Changing a nanobody against a bacterial VWFA domain-containing protein

The target is a bacterial VWFA domain-containing protein: MRRLPVYLVIDTSGSMRGESIHSVNVGIQAMLSALRRDPYALESVHISIITYDNEAREFIPLTPLEDFQFSDIVVPSAGGTFTGAALECLMQCVERDVRRSDGDTKETGVLWYS

The starting nanobody, numbered sequentially like the target, is: QVQLQESGGGLVQAGGSLRLSCAASERLSSLNTTGWYRQAPGKEREFVATITNDGSTGYADSVKGRFTISRDNAKNTVYLQMNSLKPEDTAVYYCAAIDIRGDTLDNYWGQGTQVTVSS

Predicted structure:
Amino acid sequence: MRRLPVYLVIDTSGSMRGESIHSVNVGIQAMLSALRRDPYALESVHISIITYDNEAREFIPLTPLEDFQFSDIVVPSAGGTFTGAALECLMQCVERDVRRSDGDTKETGVLWYS
Amino acid sequence: QVQLQESGGGLVQAGGSLRLSCAASERLSSLNTTGWYRQAPGKEREFVATITNDGSTGYADSVKGRFTISRDNAKNTVYLQMNSLKPEDTAVYYCAAIDIRGDTLDNYWGQGTQVTVSS
Repeated sequence: MRRLPVYLVIDTSGSMRGESIHSVNVGIQAMLSALRRDPYALESVHISIITYDNEAREFIPLTPLEDFQFSDIVVPSAGGTFTGAALECLMQCVERDVRRSDGDTKETGVLWYS
Repeated sequence: QVQLQESGGGLVQAGGSLRLSCAASERLSSLNTTGWYRQAPGKEREFVATITNDGSTGYADSVKGRFTISRDNAKNTVYLQMNSLKPEDTAVYYCAAIDIRGDTLDNYWGQGTQVTVSS
């Protein structure tokens, strides 16, 4: 079965503290609940979360939905916003996660920005 | 659909140089990132270098100062200039690209080109 990789790229800069990050966390929980009710999504969807502020990091590596365990994202006490770091981290994660099959040269996934 | 084709690999003595090329079937400037990755036998795929659509570059620590990524938009080609090559650089080198359009992420990669560095 062909997997569907979903990359969530979440701004965790200081301005996100409070209501903004709470809305993101609520949205992610709602998305997970909806996906888990769909048997196709449960078997195919893989989710990764990348967070960024003045740096970027893999919060959760690409993980099958059935094994995915989400804890709320917390905004660090300090940090700016550096979207270049997020894109660099995303590309490295995507390419490390490549699942090569004979003849495959492309994989399409879903990207969600905060 | 983007197709990527690597070339320029081969056998080279340690201390030597090679230039890898990655030709794209579509305009490279419209892709969010293009980069080089490598995989040695029995090892995980490893990041080498990246160039973004705005021209910013990044390198793995193991190649900083020795490798240079560049782009020629007129030829629709990304290059990896590899200098001061070491046996540890022996691997299959893959060109890869990411194109983001709205909520869709397309990841493309080539078939790879072999680089072998002999002592």

Every structure and binding outcome here comes from computation, not experiment.

Is a binder with I100->L, D103->T, T104->S and L105->N an upgrade over the starting design, our first template?

Result: No, it is a predicted downgrade, and the template stays. In the template's CDR3 loop, D103 and L105 form backbone hydrogen bonds with target strand residues L111 and G109, while I100 and L105 cover hydrophobic surface. The variant cannot be placed reliably. Polar asparagine may suit that surface poorly, but no single change is isolated.

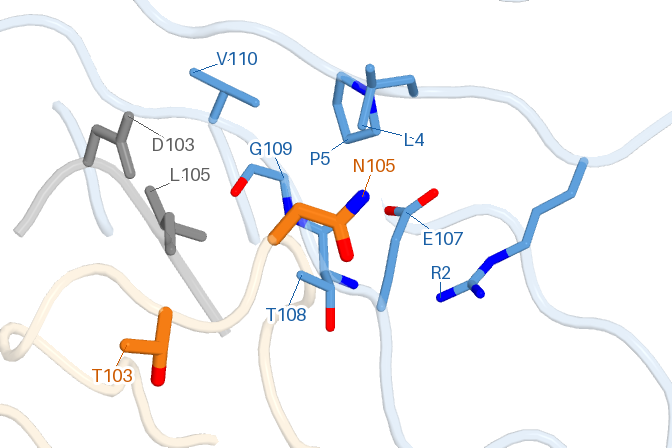
L105->N and D103->T are overlaid on the template's pose near target E107 to V110, with old side chains gray, new ones orange and target residues blue. The close-ups each come from a single predicted structure, whose polar contacts are dashed; the discussion ignores those that don't recur across predictions.

What is the net effect on binding of T33->G, I100->L, D103->F and D106->P?

Result: A predicted net loss. Binder T33 rests against target M91, and binder D106 makes a salt bridge with target K106 and a hydrogen bond to target T108. Glycine and proline lack the corresponding side-chain groups, which may be why no dependable binding arrangement emerges.

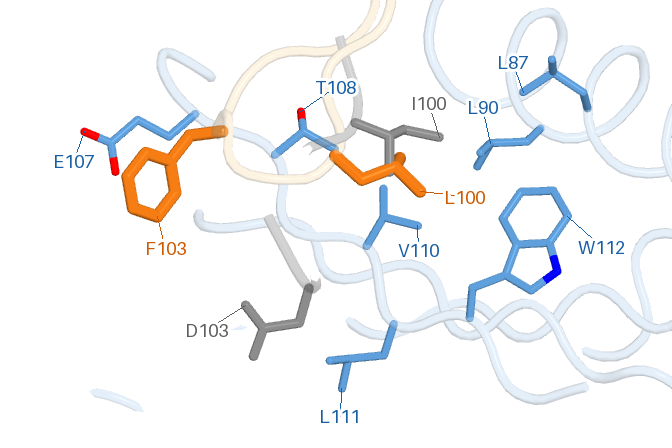
I100->L and D103->F are shown with target L87, L90, V110, L111 and W112.

Is the L105->Y version a better binder than the template?

Result: Yes, it is predicted to be better, and it becomes the template. The tyrosine keeps the backbone bond to target G109 and the contact with V94, while trading target L90 and L111 for Y7, G109 and V110. Its broad ring plausibly fits this patch better in the current pose.

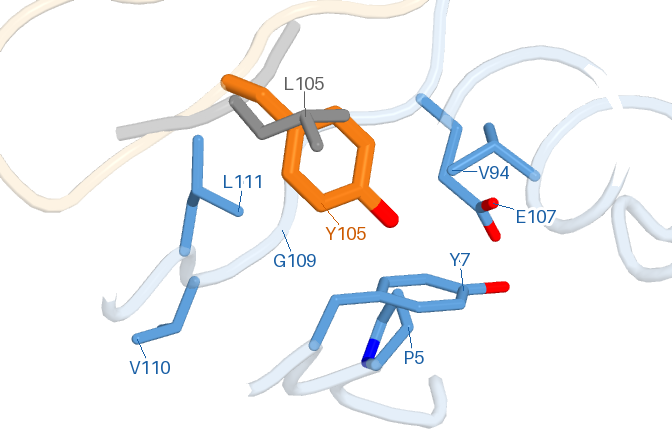
L105->Y is shown with target Y7, V94, G109, V110 and L111.

Does a variant with T34->L, T50->V, Y105->F and Y108->D lose or gain affinity?

Result: It loses a great deal of predicted affinity and is set aside. In the template, binder T50 meets target E88, binder Y108 lies against target K106, and binder T34 only grazes the target. Those side chains change just as binder Y105 loses its hydroxyl, and without a trustworthy pose the cause stays open.

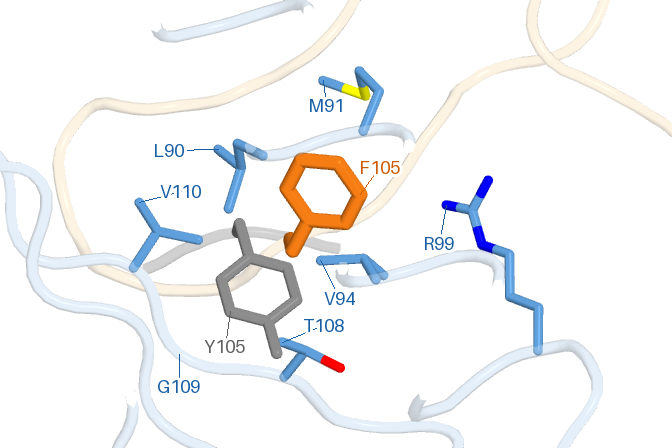
Y105->F is shown with target L90, M91, V94, G109 and V110.

Were the binder to carry I98->L, T104->R, Y105->A and N107->L, how would it fare?

Result: Far better than the template, by prediction, and all four CDR3 changes carry forward. The pose shifts. Binder L98 contacts target L90 and M91, where isoleucine met M91 and V94. Binder R104 replaces a glancing contact with a salt bridge to target E107. Binder A105 gives up the ring's contacts to sit against target T108, bonding to its backbone. Binder L107 exchanges asparagine's hydrogen bonds for packing along target helix residues M91, V94 and E95.

Elsewhere, binder E44 gains a salt bridge to target R99 and binder T52 reaches target G84, while binder T33 and Y37 leave target L87 and M91, respectively. Binder R45 now lies near the like charge of target R99 instead of R100. Better hydrophobic coverage of the helix may contribute, but this trial cannot divide the credit.

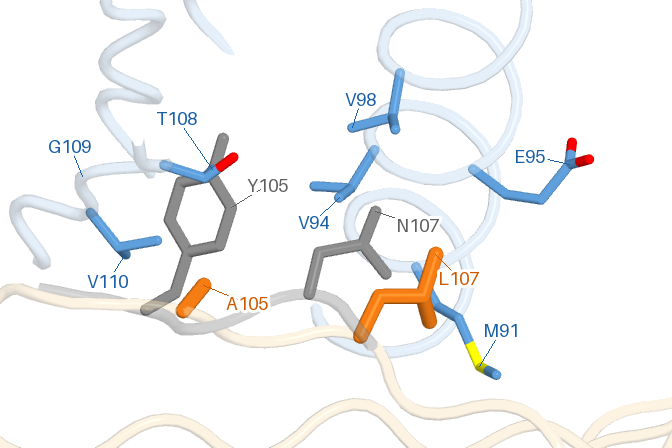
Y105->A and N107->L are shown with target M91, V94, E95 and T108.

Is the combination T33->A, L98->I, R104->T and L107->Y an upgrade over this new template?

Result: No, it is a large predicted downgrade, with no reliable placement. It removes the charge that pairs with target E107 and reshapes three side chains touching target M91. Either disturbance could matter.

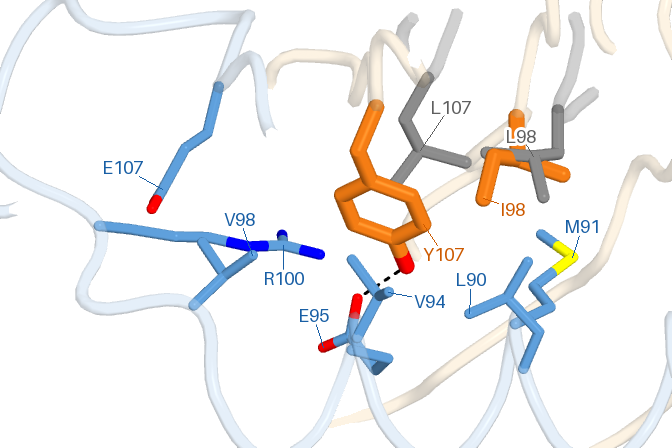
L107->Y and L98->I are shown with target L90, M91, V94 and E95.

What is the net effect of giving the template L107->T alone?

Result: A large net loss in predicted binding. The leucine spans target M91, V94 and E95. The variant's pose is uncertain, but shorter, more polar threonine probably cannot cover that stretch of helix.

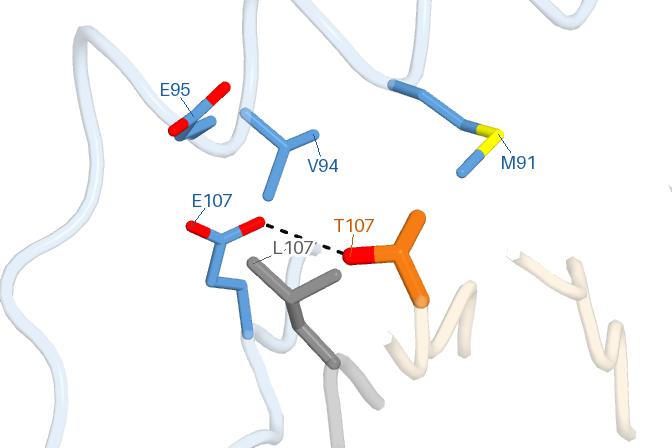
L107->T is shown with target M91, V94, E95 and E107.

Is the L107->N version, which restores the starting residue, a better binder than the template?

Result: No, it is predicted to be far poorer, and it finds no convincing fit. Asparagine made hydrogen bonds in the earlier pose, but the present loop seems to depend on leucine's nonpolar contact with the target helix.

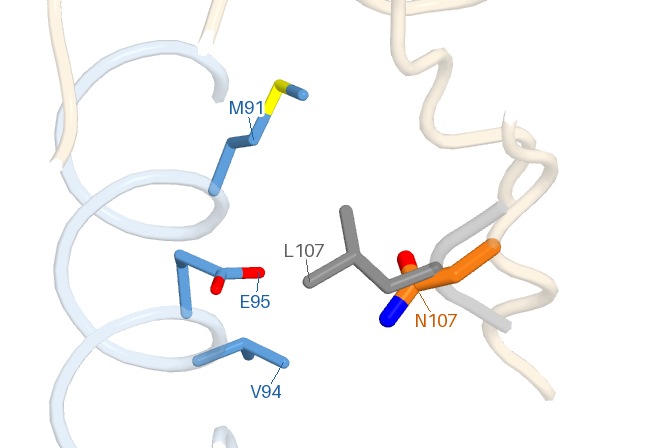
L107->N is shown with target M91, V94 and E95.

Can you tell whether A105->N loses or gains affinity?

Result: It loses predicted affinity heavily. Binder A105 lies against target T108, with their backbones hydrogen bonded. A larger polar group may disrupt that close approach, although the variant's own contacts are unresolved.

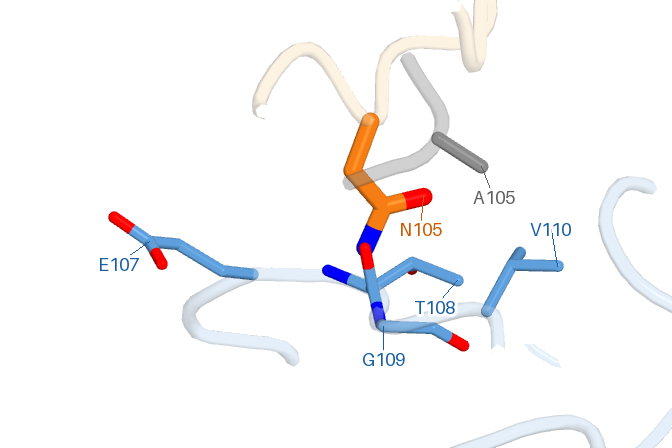
A105->N is overlaid on the template's pose beside target E107, T108, G109 and V110.

How would the binder fare with G35->R, S56->G, L98->Y and D103->S?

Result: Far worse than the template, the prediction says, and no clear pose appears. Binder G35 and S56 only skim the target, and binder D103 bonds through its backbone to target V110. Arginine at 35 and tyrosine at 98 both add bulk near target M91, so crowding is one possible cause.

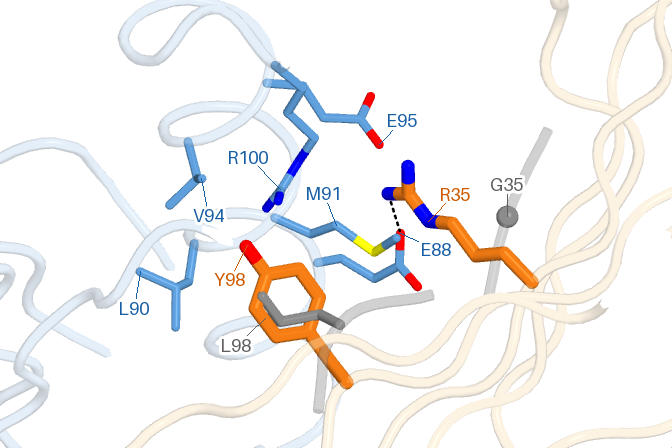
L98->Y and G35->R are shown with target E88, L90, M91 and V94.

Is A105->D an upgrade over the template?

Result: No, it is a steep predicted downgrade, without a settled pose. Aspartate is about the size of asparagine and adds a charge that is costly to bury. Together, the two trials suggest that the spot against target T108 prefers something small and nonpolar.

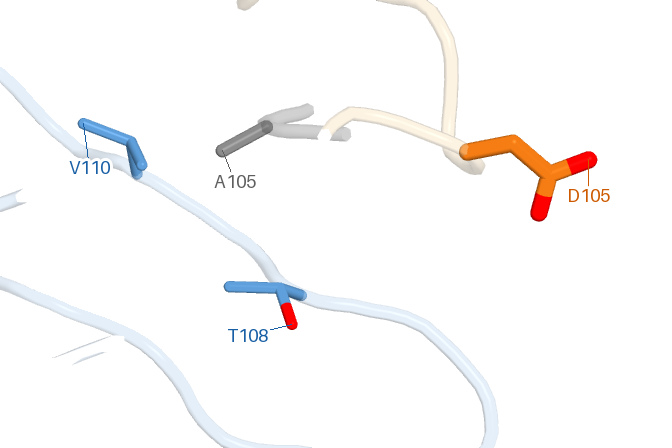
A105->D is overlaid on the template's pose beside target T108 and V110.

What is the net effect of T33->Q, D54->G, A105->L and L107->R?

Result: A large computed net loss. Binder D54 is peripheral, but the other changes enlarge side chains facing target M91 and T108 and put a charge where leucine met target V94. The variant cannot be positioned with confidence, so these remain suspects.

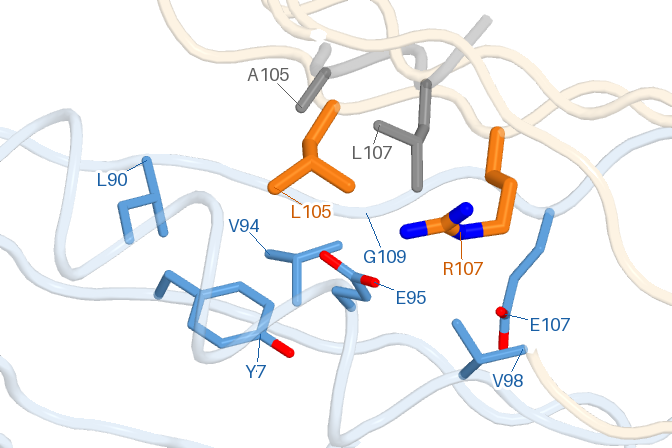
A105->L and L107->R are shown with target Y7, L90, V94, E95 and G109.

Does the version with G58->S, D103->Y, R104->G and A105->L bind better than the template?

Result: No, it is a much poorer binder in the prediction. Binder 58 still only brushes target E88, and glycine at 104 loses the salt bridge to target E107. The backbone bonds of binder 103 and 105 slide from target V110 and T108 back to L111 and G109, as in the starting design. Binder L105 gains hydrophobic neighbors, including target Y7, L90 and V94, and binder D106 pairs with target K106. These gains apparently do not offset the lost bridge and altered strand alignment.

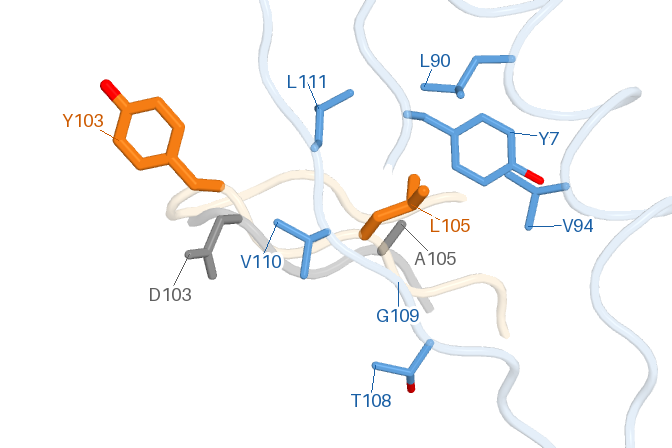
A105->L and D103->Y are shown with target Y7, L90, V94, G109 and L111.

Does L98->I on its own lose or gain affinity?

Result: It loses much of its predicted affinity, and its placement becomes doubtful. Leucine nestles against target L90 and M91. Isoleucine is the same size but branches nearer the backbone, a shape that the earlier pose accommodated and this one seemingly does not.

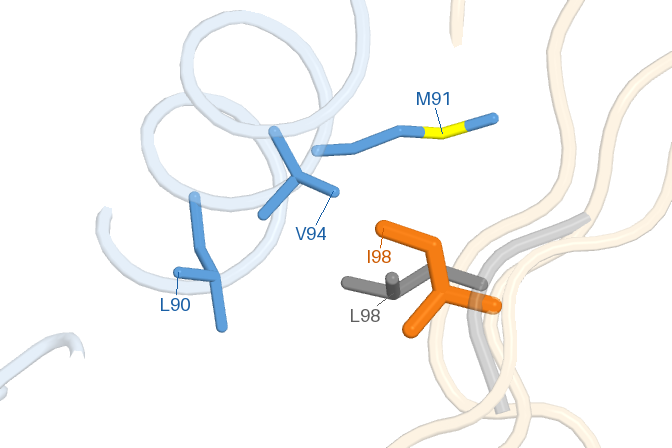
L98->I is overlaid on the template's pose beside target L90, M91 and V94.

Were the binder to carry T50->F, T52->V, T57->R and I100->F, how would it compare?

Result: It is expected to bind far worse. Binder T52 touches target G84 and L87, binder I100 touches target W112, and binder T50 and T57 lie at the edge of target E88. Two new rings might crowd these surfaces, but there is no credible pose to confirm it.

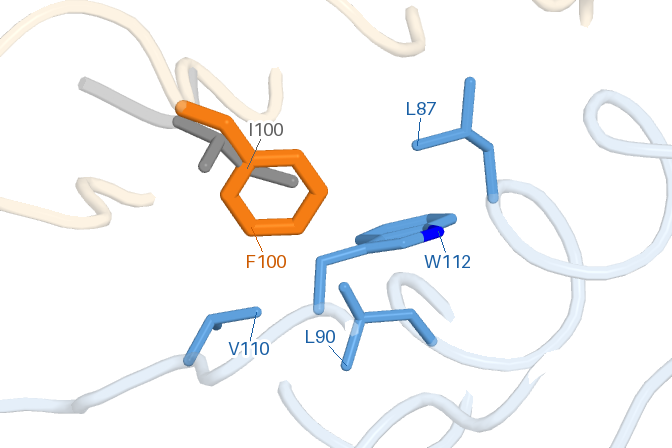
I100->F is overlaid on the template's pose beside target L87, L90, V110 and W112.

Is D103->M an upgrade?

Result: No, it is a predicted sideways move, so the template keeps aspartate. Methionine preserves the backbone bond to target V110 and adds contact with target L111, to no evident benefit. The backbone seems to matter more here than the side chain.

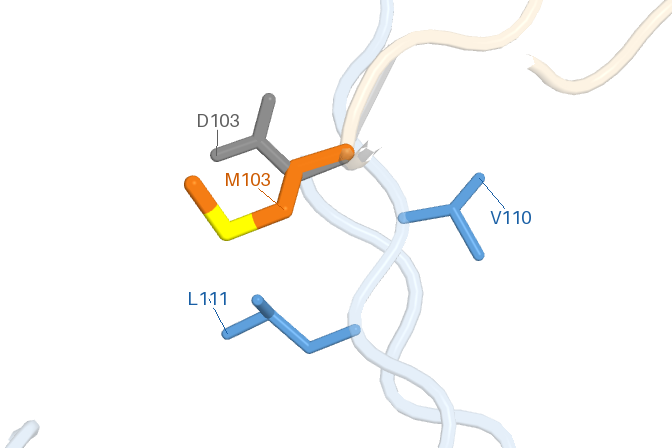
D103->M is shown with target V110 and L111.

What is the net effect of T34->F in CDR1?

Result: No net effect is predicted, and the change is not kept. Either side chain hardly reaches target M91, which may explain the tolerance. Binder N32 and L107 lose their respective contacts with target L87 and M91 without apparent cost.

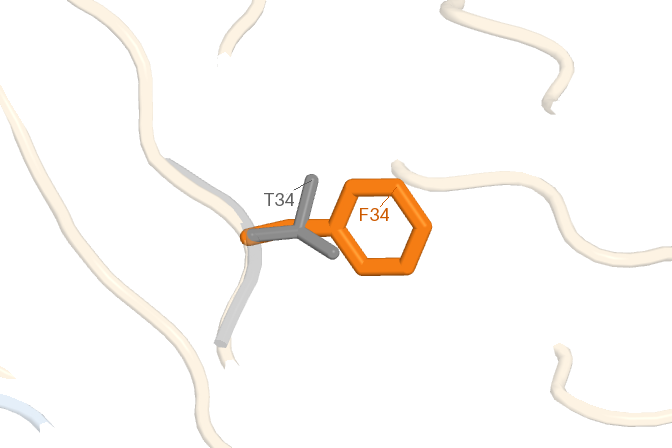
T34->F is shown with no target residue close enough to draw.

Is the version with T52->Y, D54->R, S56->R and G58->R a better binder?

Result: No, it is modelled as far poorer, with no well-defined complex. These small CDR2 residues lie by target G84, L87 and E88, and only binder T52 makes substantial contact. Arginines could in principle pair with target E88, but the added bulk and clustered charge may outweigh that attraction.

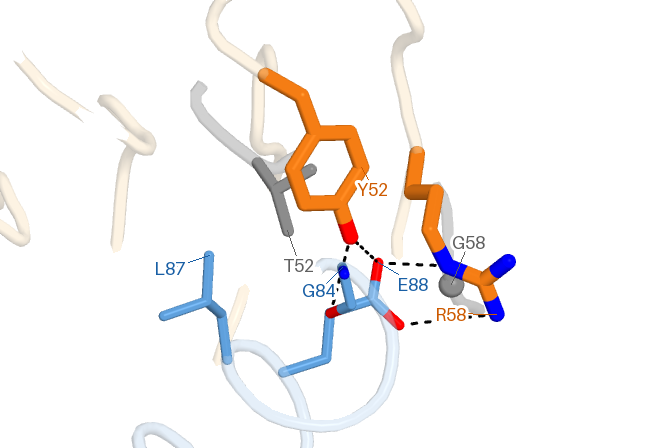
T52->Y and G58->R are shown with target G84, L87 and E88.

Would you say that T50->K loses or gains affinity?

Result: It suffers a large loss of predicted affinity. Binder T50 makes only faint contact with target E88 and M91, and the variant's position is unclear, so the contacts do not explain the size of the drop.

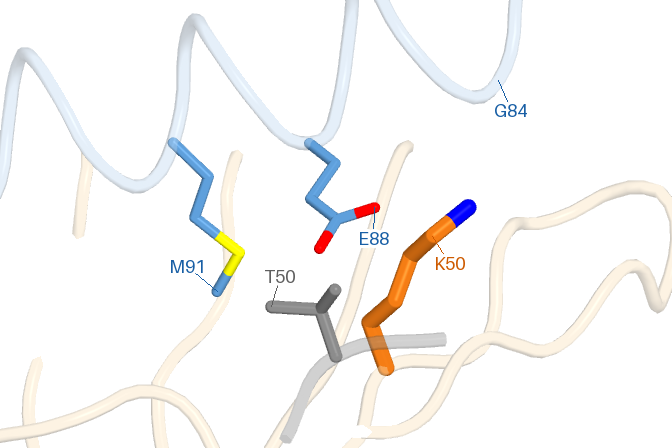
T50->K is shown with target G84, E88 and M91.

The best design overall comes from the fifth trial. It differs from the start by I98->L, T104->R, L105->A and N107->L, and is predicted to bind far better, with a confidently modelled interface.

Its sequence is: QVQLQESGGGLVQAGGSLRLSCAASERLSSLNTTGWYRQAPGKEREFVATITNDGSTGYADSVKGRFTISRDNAKNTVYLQMNSLKPEDTAVYYCAALDIRGDRADLYWGQGTQVTVSS

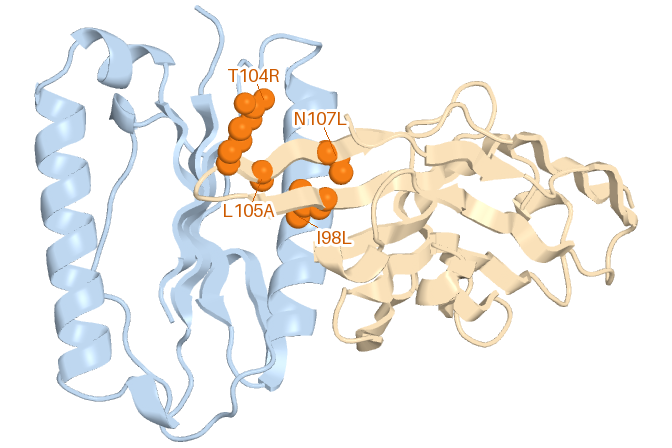
The whole final complex shows the target in pale blue and the binder in pale orange, with side chains that differ from the start as orange spheres.

What, then, does this target want? The predictions favor a CDR3 that covers the target helix while pairing with the target strand. On the helix, they favor leucine at binder 98, against target L90 and M91, and at binder 107, against target M91, V94 and E95. On the strand, they favor alanine at binder 105, against target T108, and a backbone bond from binder 103 to target V110, which aspartate and methionine both supply.

Binder R104 and E44 add salt bridges to target E107 and R99, respectively, and binder R45 adds one to target E95. Binder T33, T52 and I100 add packing. No trial tests these contributions singly.

In this pose, the predictions argue against isoleucine at binder 98, short polar residues at 107, asparagine or aspartate at 105, and lysine at 50. Loading CDR2 with bulky or positive residues also looks unfavorable, though that evidence comes mostly from combined changes.